Interviewer: What is the target?

Designer: An archaeal halobacterial output domain-containing protein, or possibly one domain of it. The site combines an exposed strand with neighbouring acidic loops and hydrophobic side chains. All structures here, and all verdicts on whether a swap strengthens, weakens or maintains binding, are computed rather than measured.

Interviewer: The target sequence is MEADELQEMLEANGELMVAVADFDQPLELHLHDAEIDEESVRLELTDGVLTFEIDAVTGAWQHTHSLADLGLE

The starting nanobody, numbered sequentially rather than by an antibody scheme, is QVQLVESGGGLVQPGGSLRLSCAASGFTFSGTFMNWVRQPPGKGLEWVSGIGPRGRITVYADSVEGRFTIIRDNDKKMVYLQMTSLKTEDTAVYYCAKDDGLFSLDRRRSFDHEGQGTQVTVSS

The predicted pose of the binder on its target:
């Protein structure tokens, strides 16, 4: 996945879920805590800073609400 | 058996630099998330930094971000911590540790095996 594609998805939605190789939990990016450059993403956490390579991204998707969260159940 | 052997510590002045090394054996090093933790005098363990199995993901505590760099060499089964702009608050025994995930995402996770550690003393 290219850095421009990730940036466009993040800007379009304000947030983005990203799966990273060798890491078993998806990461949630927001416009205010993520810096995307050509080779890597820098993500500010509550008590630290996480960086991952763009080419380690295995998936990206919009945050999805459950039917219960939307009151449709 | 799992062995982690730290080295490279010493006495430095504030603003100085050191590079710590950790030699690992007895486990699948290239499949393991590796960490540096430290124990300041009279305190418990404090997580410092972590690096993913292939080095494509790195994590730093706020207290060291921008000053420390974690590096791994899977061919040599080594983890390094390049420390710069050292402060007196960085004084501690430093240990490398293996882990199955990021410390910041699961703070209840205990680290597997620490060696004897290497002493870093930052004093004017």
């Amino acid at each position: 996945m290219e850095a421009d594609e990730l940036q466009e998805m993040l800007e379009a939605n304000g947030e983005l879920m990203v799966a990273v190789a060798d890491f078993d939990q998806p990461l949630e990016l927001h416009l205010h805590d993520a810096e995307i450059d050509e080779e890597s993403v820098r993500l500010e956490l509550t008590d630290g800073v996480l960086t991952f390579e763009i080419d380690a991204v295995t998936g990206a998707w919009q945050h999805t609400h459950s039917l219960a969260d939307l009151g449709l159940e | 058996q799992v062995q982690l052997v730290e080295s490279g510590g010493g006495l430095v002045q504030p603003g100085g630099s050191l590079r710590l090394s950790c030699a690992a054996s007895g486990f699948t090093f290239s499949g393991t998330f590796m960490n540096w933790v430290r124990q300041p005098p009279g305190k418990g363990l404090e997580w410092v930094s972590g690096i993913g199995p292939r080095g494509r993901i790195t994590v730093y505590a706020d207290s060291v971000e921008g000053r420390f760099t974690i590096i791994r060499d899977n061919d040599k089964k080594m983890v390094y911590l390049q420390m710069t702009s050292l402060k007196t608050e960085d004084t501690a025994v430093y240990y490398c540790a293996k882990d199955d995930g990021l410390f910041s995402l699961d703070r209840r996770r205990s680290f597997d095996h620490e060696g004897q550690g290497t002493q870093v003393t930052v004093s004017s």

Each round alters the parent, the best binder so far. How do the swaps R56N, V59Y and L105R fare?

Designer: Binder Arg56 touches target Glu53 and Ala56 and salt-bridges Asp55. Val59 meets target Leu50, and Leu105 meets target Phe23 and Gln25. The variant is a poorer predicted binder. Tyr59 reaches more surface and Arg105 finds new partners, but Asn56 loses the salt bridge and binder Asp62 loses target Asp47. Those losses may outweigh the gains.

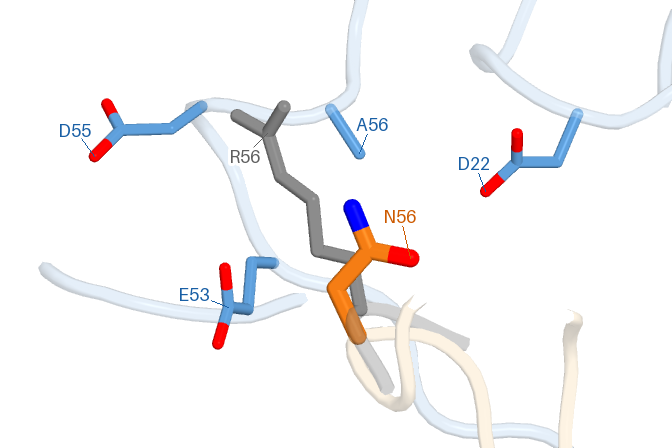
R56N near target Glu53 and Asp55, with the old side chain gray, the new one orange and target residues blue. Dashes in these pictures mark polar contacts in a single prediction; the discussion ignores those that don't recur across predictions.

Interviewer: What about T58I, L105P and R107S?

Designer: Thr58 makes a backbone hydrogen bond with target Thr51, Leu105 touches target Phe23 and Gln25, and Arg107 salt-bridges target Asp47. Predicted binding is about the same, so the parent stays. Ile58 keeps the bond, Pro105 meets target Leu45, and Ser107 loses the salt bridge, which seems dispensable.

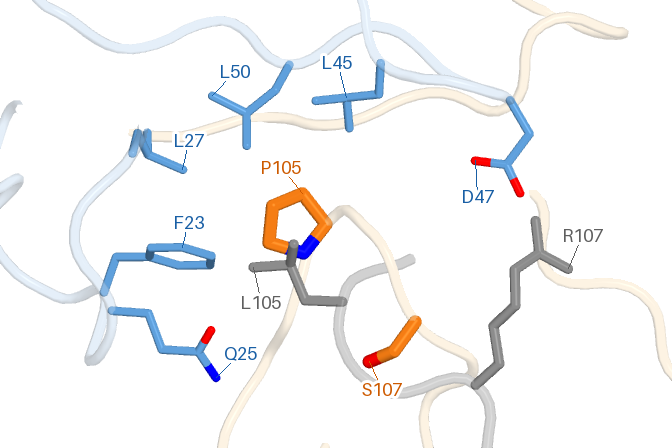
L105P and R107S with target Phe23, Gln25, Leu45 and Asp47.

Interviewer: And R54K with K56 replacing arginine, that is, R56K?

Designer: These arginines salt-bridge target Asp22 and Asp55, respectively. The variant outperforms in silico and becomes the parent. Lys56 pairs with both target Glu53 and Asp55. Lys54 gives up its salt bridge, but the binder backbone from 54 to 57 now hydrogen-bonds to target Asp22. The lysines may let this loop settle around the carboxylate.

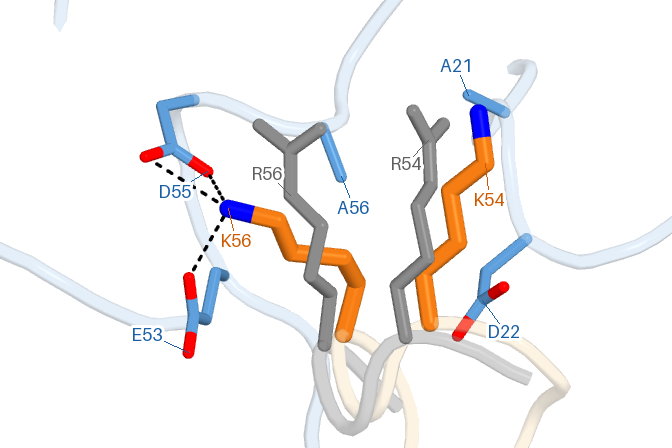
R54K and R56K with target Asp22, Glu53 and Asp55.

Interviewer: What do T58V, L102V and R107A do?

Designer: Thr58 bonds to target Thr51, Leu102 rests against target Phe23 and Asp24, and Arg107 pairs with target Asp47. The set is expected to make little difference and is not kept. Val58 preserves the backbone bond, while Val102 and Ala107 lose contact, suggesting the old side chains contribute little.

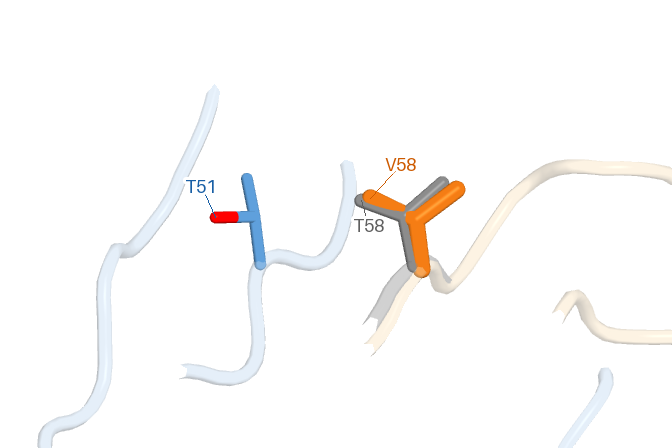
T58V beside target Thr51.

Interviewer: How about L102G, S104T and R109Y?

Designer: Leu102 touches target Phe23 and Asp24, Ser104 grazes target Gln25, and Arg109 has no stable partner. This design is predicted to bind better and is carried forward. Gly102 only brushes target Asp24, Thr104 still grazes Gln25, and Tyr109 makes no lasting contact. The contacts don't explain the gain, though glycine might let the loop bend more favorably.

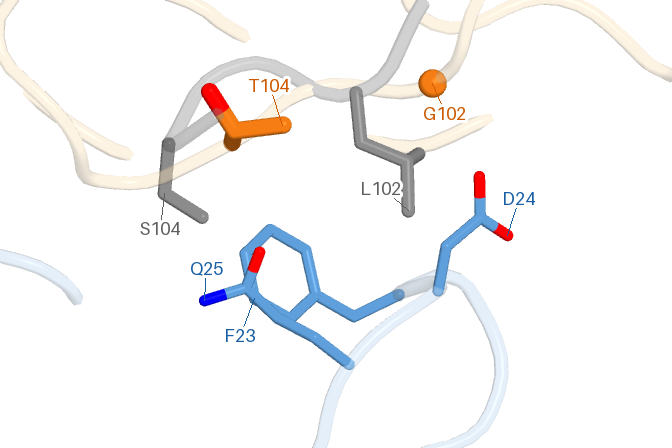
L102G and S104T with target Phe23, Asp24 and Gln25.

Interviewer: What happens with K54R and D100R?

Designer: Lys54 touches target Asp22 and bonds to it through the backbone, while Asp100 has no regular contact. The pair is expected to hurt and is dropped. Arg54 salt-bridges target Asp22, and Arg100 finds no partner. Binder Phe33 loses target Phe23, and Lys56 loses its salt bridge to target Glu53. Either swap could be responsible.

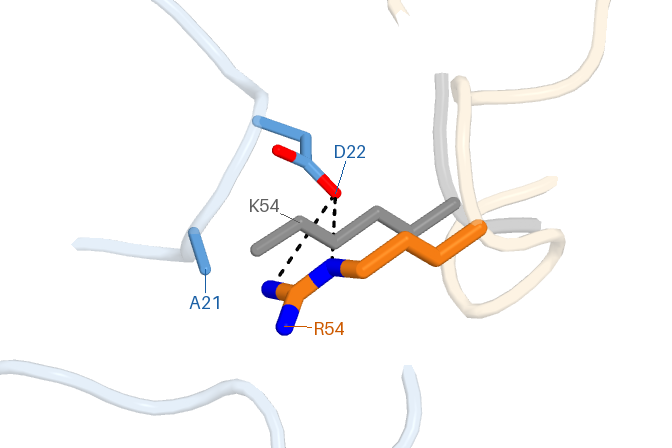
K54R beside target Ala21 and Asp22.

Interviewer: And G31D, G52A and F103Y?

Designer: Gly31 has no target partner, Gly52 brushes target Asp22, and Phe103 lies against target Phe23. This variant underperforms in silico. Asp31 stays unengaged, Tyr103 retains the ring contact, and Ala52 presses on target Asp22 while binder Pro53 loses it. The added methyl may crowd that turn.

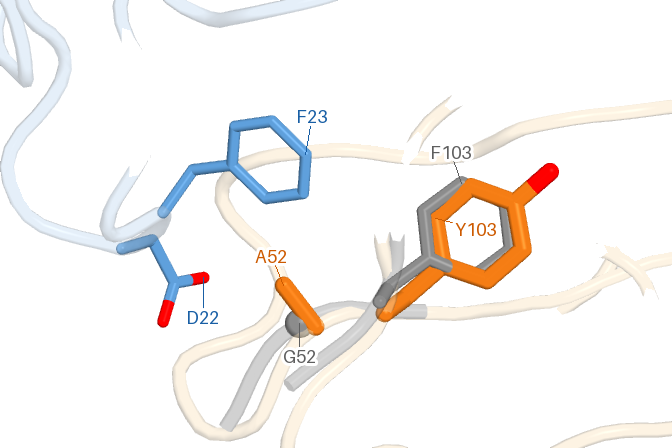
G52A and F103Y with target Asp22 and Phe23.

Interviewer: What if the round includes only G52A and F103Y?

Designer: The parent again has Gly52 near target Asp22 and Phe103 against target Phe23. The result is predicted to bind worse, so the loss does not require G31D. Ala52 again takes over the contact from Pro53. Crowding remains plausible, but the tyrosine's hydroxyl could also be at fault.

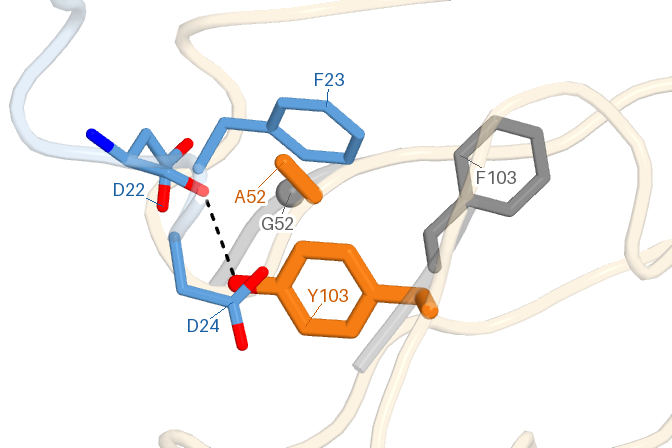
G52A and F103Y with target Asp22, Phe23 and Asp24.

Interviewer: How do P53S and F103L fare?

Designer: Pro53 sits against target Asp22, and Phe103 against target Phe23. Together the swaps give a poorer predicted binder. Ser53 hydrogen-bonds to the backbone of target Asp22, but Leu103 only skims target Phe23, Leu45 and Leu50. The new bonds may not repay the loss of snug ring contacts.

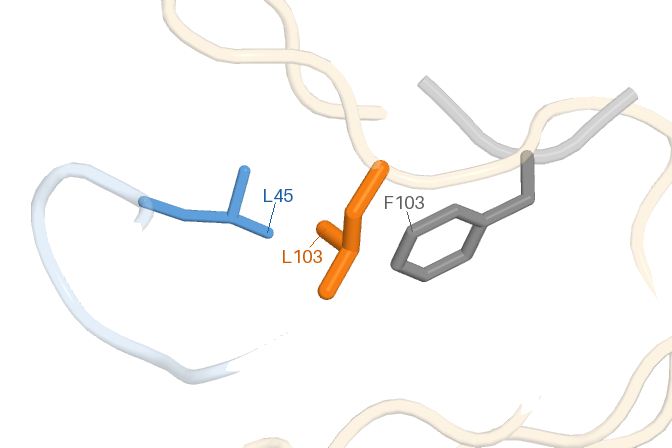
F103L near target Leu45, with the old binder laid onto the new pose.

Interviewer: What about K56R and V59W?

Designer: Lys56 contacts target Asp22 and Ala56 and salt-bridges Glu53 and Asp55, while Val59 touches target Leu50. The variant is predicted to bind far worse. Arg56 loses the salt bridges and target Asp22. Trp59 spreads across target Leu45 and Gly48 to Leu50, and binder Asp62 loses its backbone bond to target Asp47. That also happens with Tyr59, so bulk here may disturb the strand pairing.

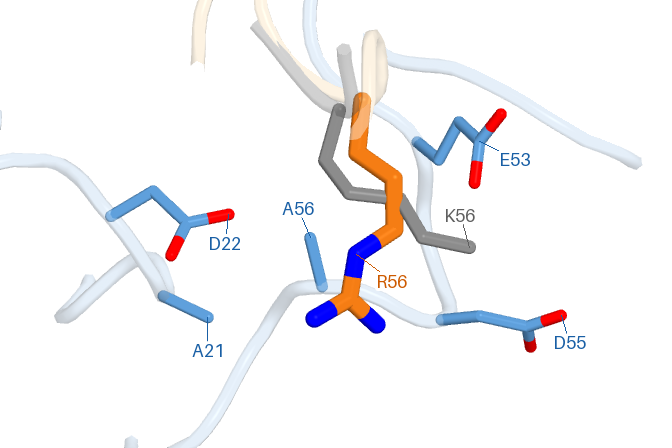
K56R with target Asp22, Glu53 and Asp55.

Interviewer: And K56R with F103E and T104V?

Designer: Lys56 has those same partners, Phe103 meets target Phe23, and Thr104 grazes target Gln25. This set is expected to hurt badly. Arg56 sheds the same contacts, Glu103 shifts to target Gln25, and Val104 meets target Phe23. Arginine at 56 is a recurring suspect, though putting a carboxylate near an acidic loop probably costs something too.

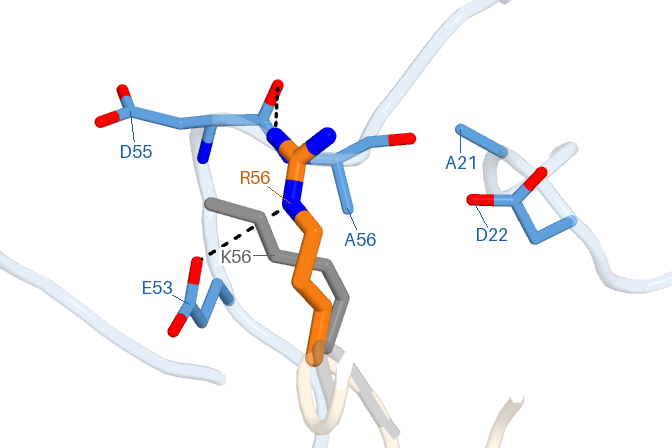
K56R with target Asp22, Glu53, Asp55 and Ala56.

Interviewer: What comes of K54R with F111L?

Designer: Lys54 contacts target Asp22, and Phe111 has no lasting target contact. This is a better predicted binder and the new parent. Arg54 salt-bridges target Asp22, while binder Phe103 gains contact with that residue and backbone bonds to target Asp24. Leu111 remains unengaged but may help reposition the preceding loop. Lys56 again loses its salt bridge to target Glu53, so that loss alone is unlikely to explain the K54R and D100R result. The accompanying swap seems to matter.

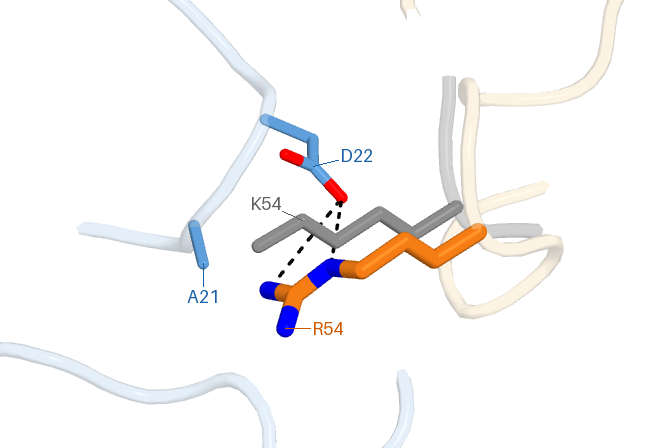
K54R near target Ala21 and Asp22.

Interviewer: How about P53H, R54N and T58S?

Designer: Pro53 and Arg54 both engage target Asp22, and Thr58 bonds to target Thr51. In silico, the variant underperforms. His53 and Asn54 hydrogen-bond to target Asp22, and Ser58 keeps its backbone bond. However, the salt bridge goes and binder Phe33 slips off target Phe23, which may account for the decline.

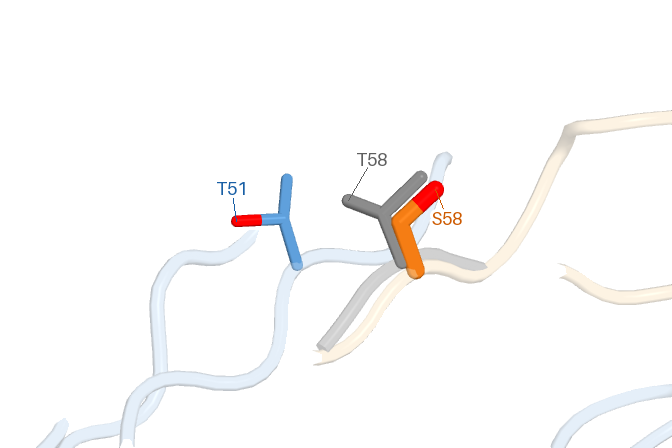
T58S beside target Thr51.

Interviewer: And D106E with R107S?

Designer: In this parent, neither Asp106 nor Arg107 holds on to the target. Predicted binding is essentially unchanged, and the parent stays. The replacements make no stable contact either, which likely explains the tolerance.

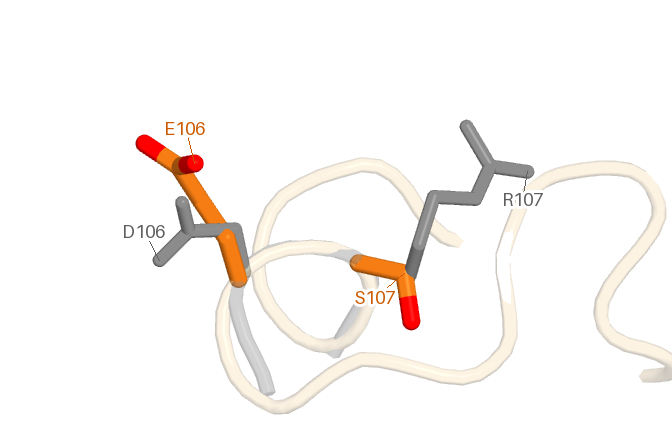
D106E and R107S, with no target residue close enough to draw.

Interviewer: What do P53N and L105E do?

Designer: Pro53 touches target Asp22. Leu105 nestles among target Phe23, Gln25 and Leu45, its backbone bonding to Gln25. The variant is a far poorer predicted binder. Asn53 and its neighbours gain backbone bonds to target Asp22, but Glu105 disengages. A negative charge probably suits that largely hydrophobic patch poorly, though losing proline may contribute.

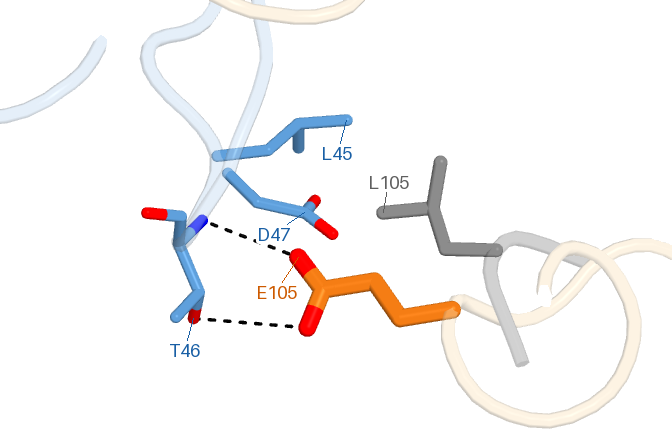
L105E near target Leu45, Thr46 and Asp47, with the old binder laid onto the new pose.

Interviewer: What about R54S and I57R?

Designer: Arg54 salt-bridges target Asp22, and Ile57 tucks against target Phe23, Leu50 and Phe52. The pair is expected to hurt severely. No reliable bound arrangement emerges, so new contacts cannot be described. Forcing a charge into a hydrophobic cluster is a plausible cause, perhaps compounded by removing the salt bridge.

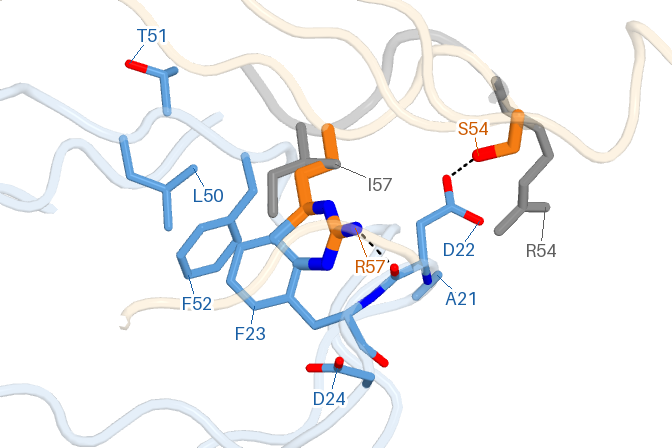
R54S and I57R with target Asp22, Phe23, Leu50 and Phe52.

Interviewer: Which design is best overall?

Designer: The one from the K54R and F111L round. It carries R56K, L102G, S104T, R109Y and F111L, with position 54 back to its original arginine. It is predicted to bind far better than the start, with a confidently modelled interface.

Its sequence is QVQLVESGGGLVQPGGSLRLSCAASGFTFSGTFMNWVRQPPGKGLEWVSGIGPRGKITVYADSVEGRFTIIRDNDKKMVYLQMTSLKTEDTAVYYCAKDDGGFTLDRRYSLDHEGQGTQVTVSS

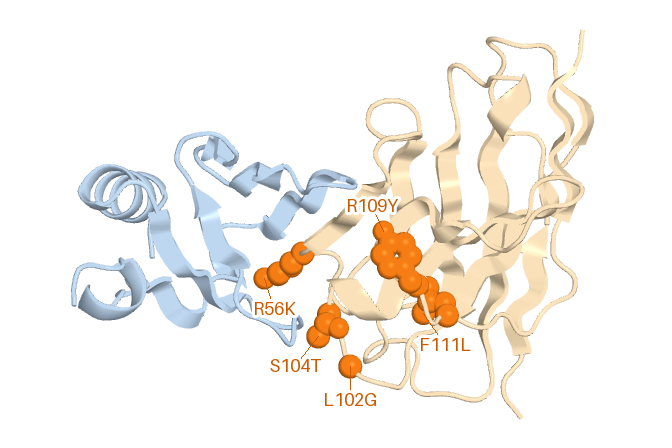
The final complex, with the target pale blue, the binder pale orange and side chains that differ from the start as orange spheres.

Interviewer: So what does this target want from a binder?

Designer: The predictions favor backbone pairing of binder positions 56, 58, 60 and 62 with target Glu53, Thr51, Val49 and Asp47. Position 58 accepts threonine, valine or isoleucine. They also favor hydrophobic side chains around target Phe23 and Leu50, supplied by binder Phe33, Ile57, a compact Val59, Phe103 and Leu105.

Around that core, binder Lys56 pairs with target Asp55, Glu65 with target Arg42, and Arg108 with target Asp47, which Tyr109 also hydrogen-bonds. Target Asp22 is best served by binder Gly52, Pro53 and arginine or lysine at 54.

Because the swaps come in groups, individual blame is an inference. Still, the predictions argue against charge at 57, 103 or 105, large rings at 59, and replacing Pro53, Lys56 or Phe103, even when the change brings new contacts.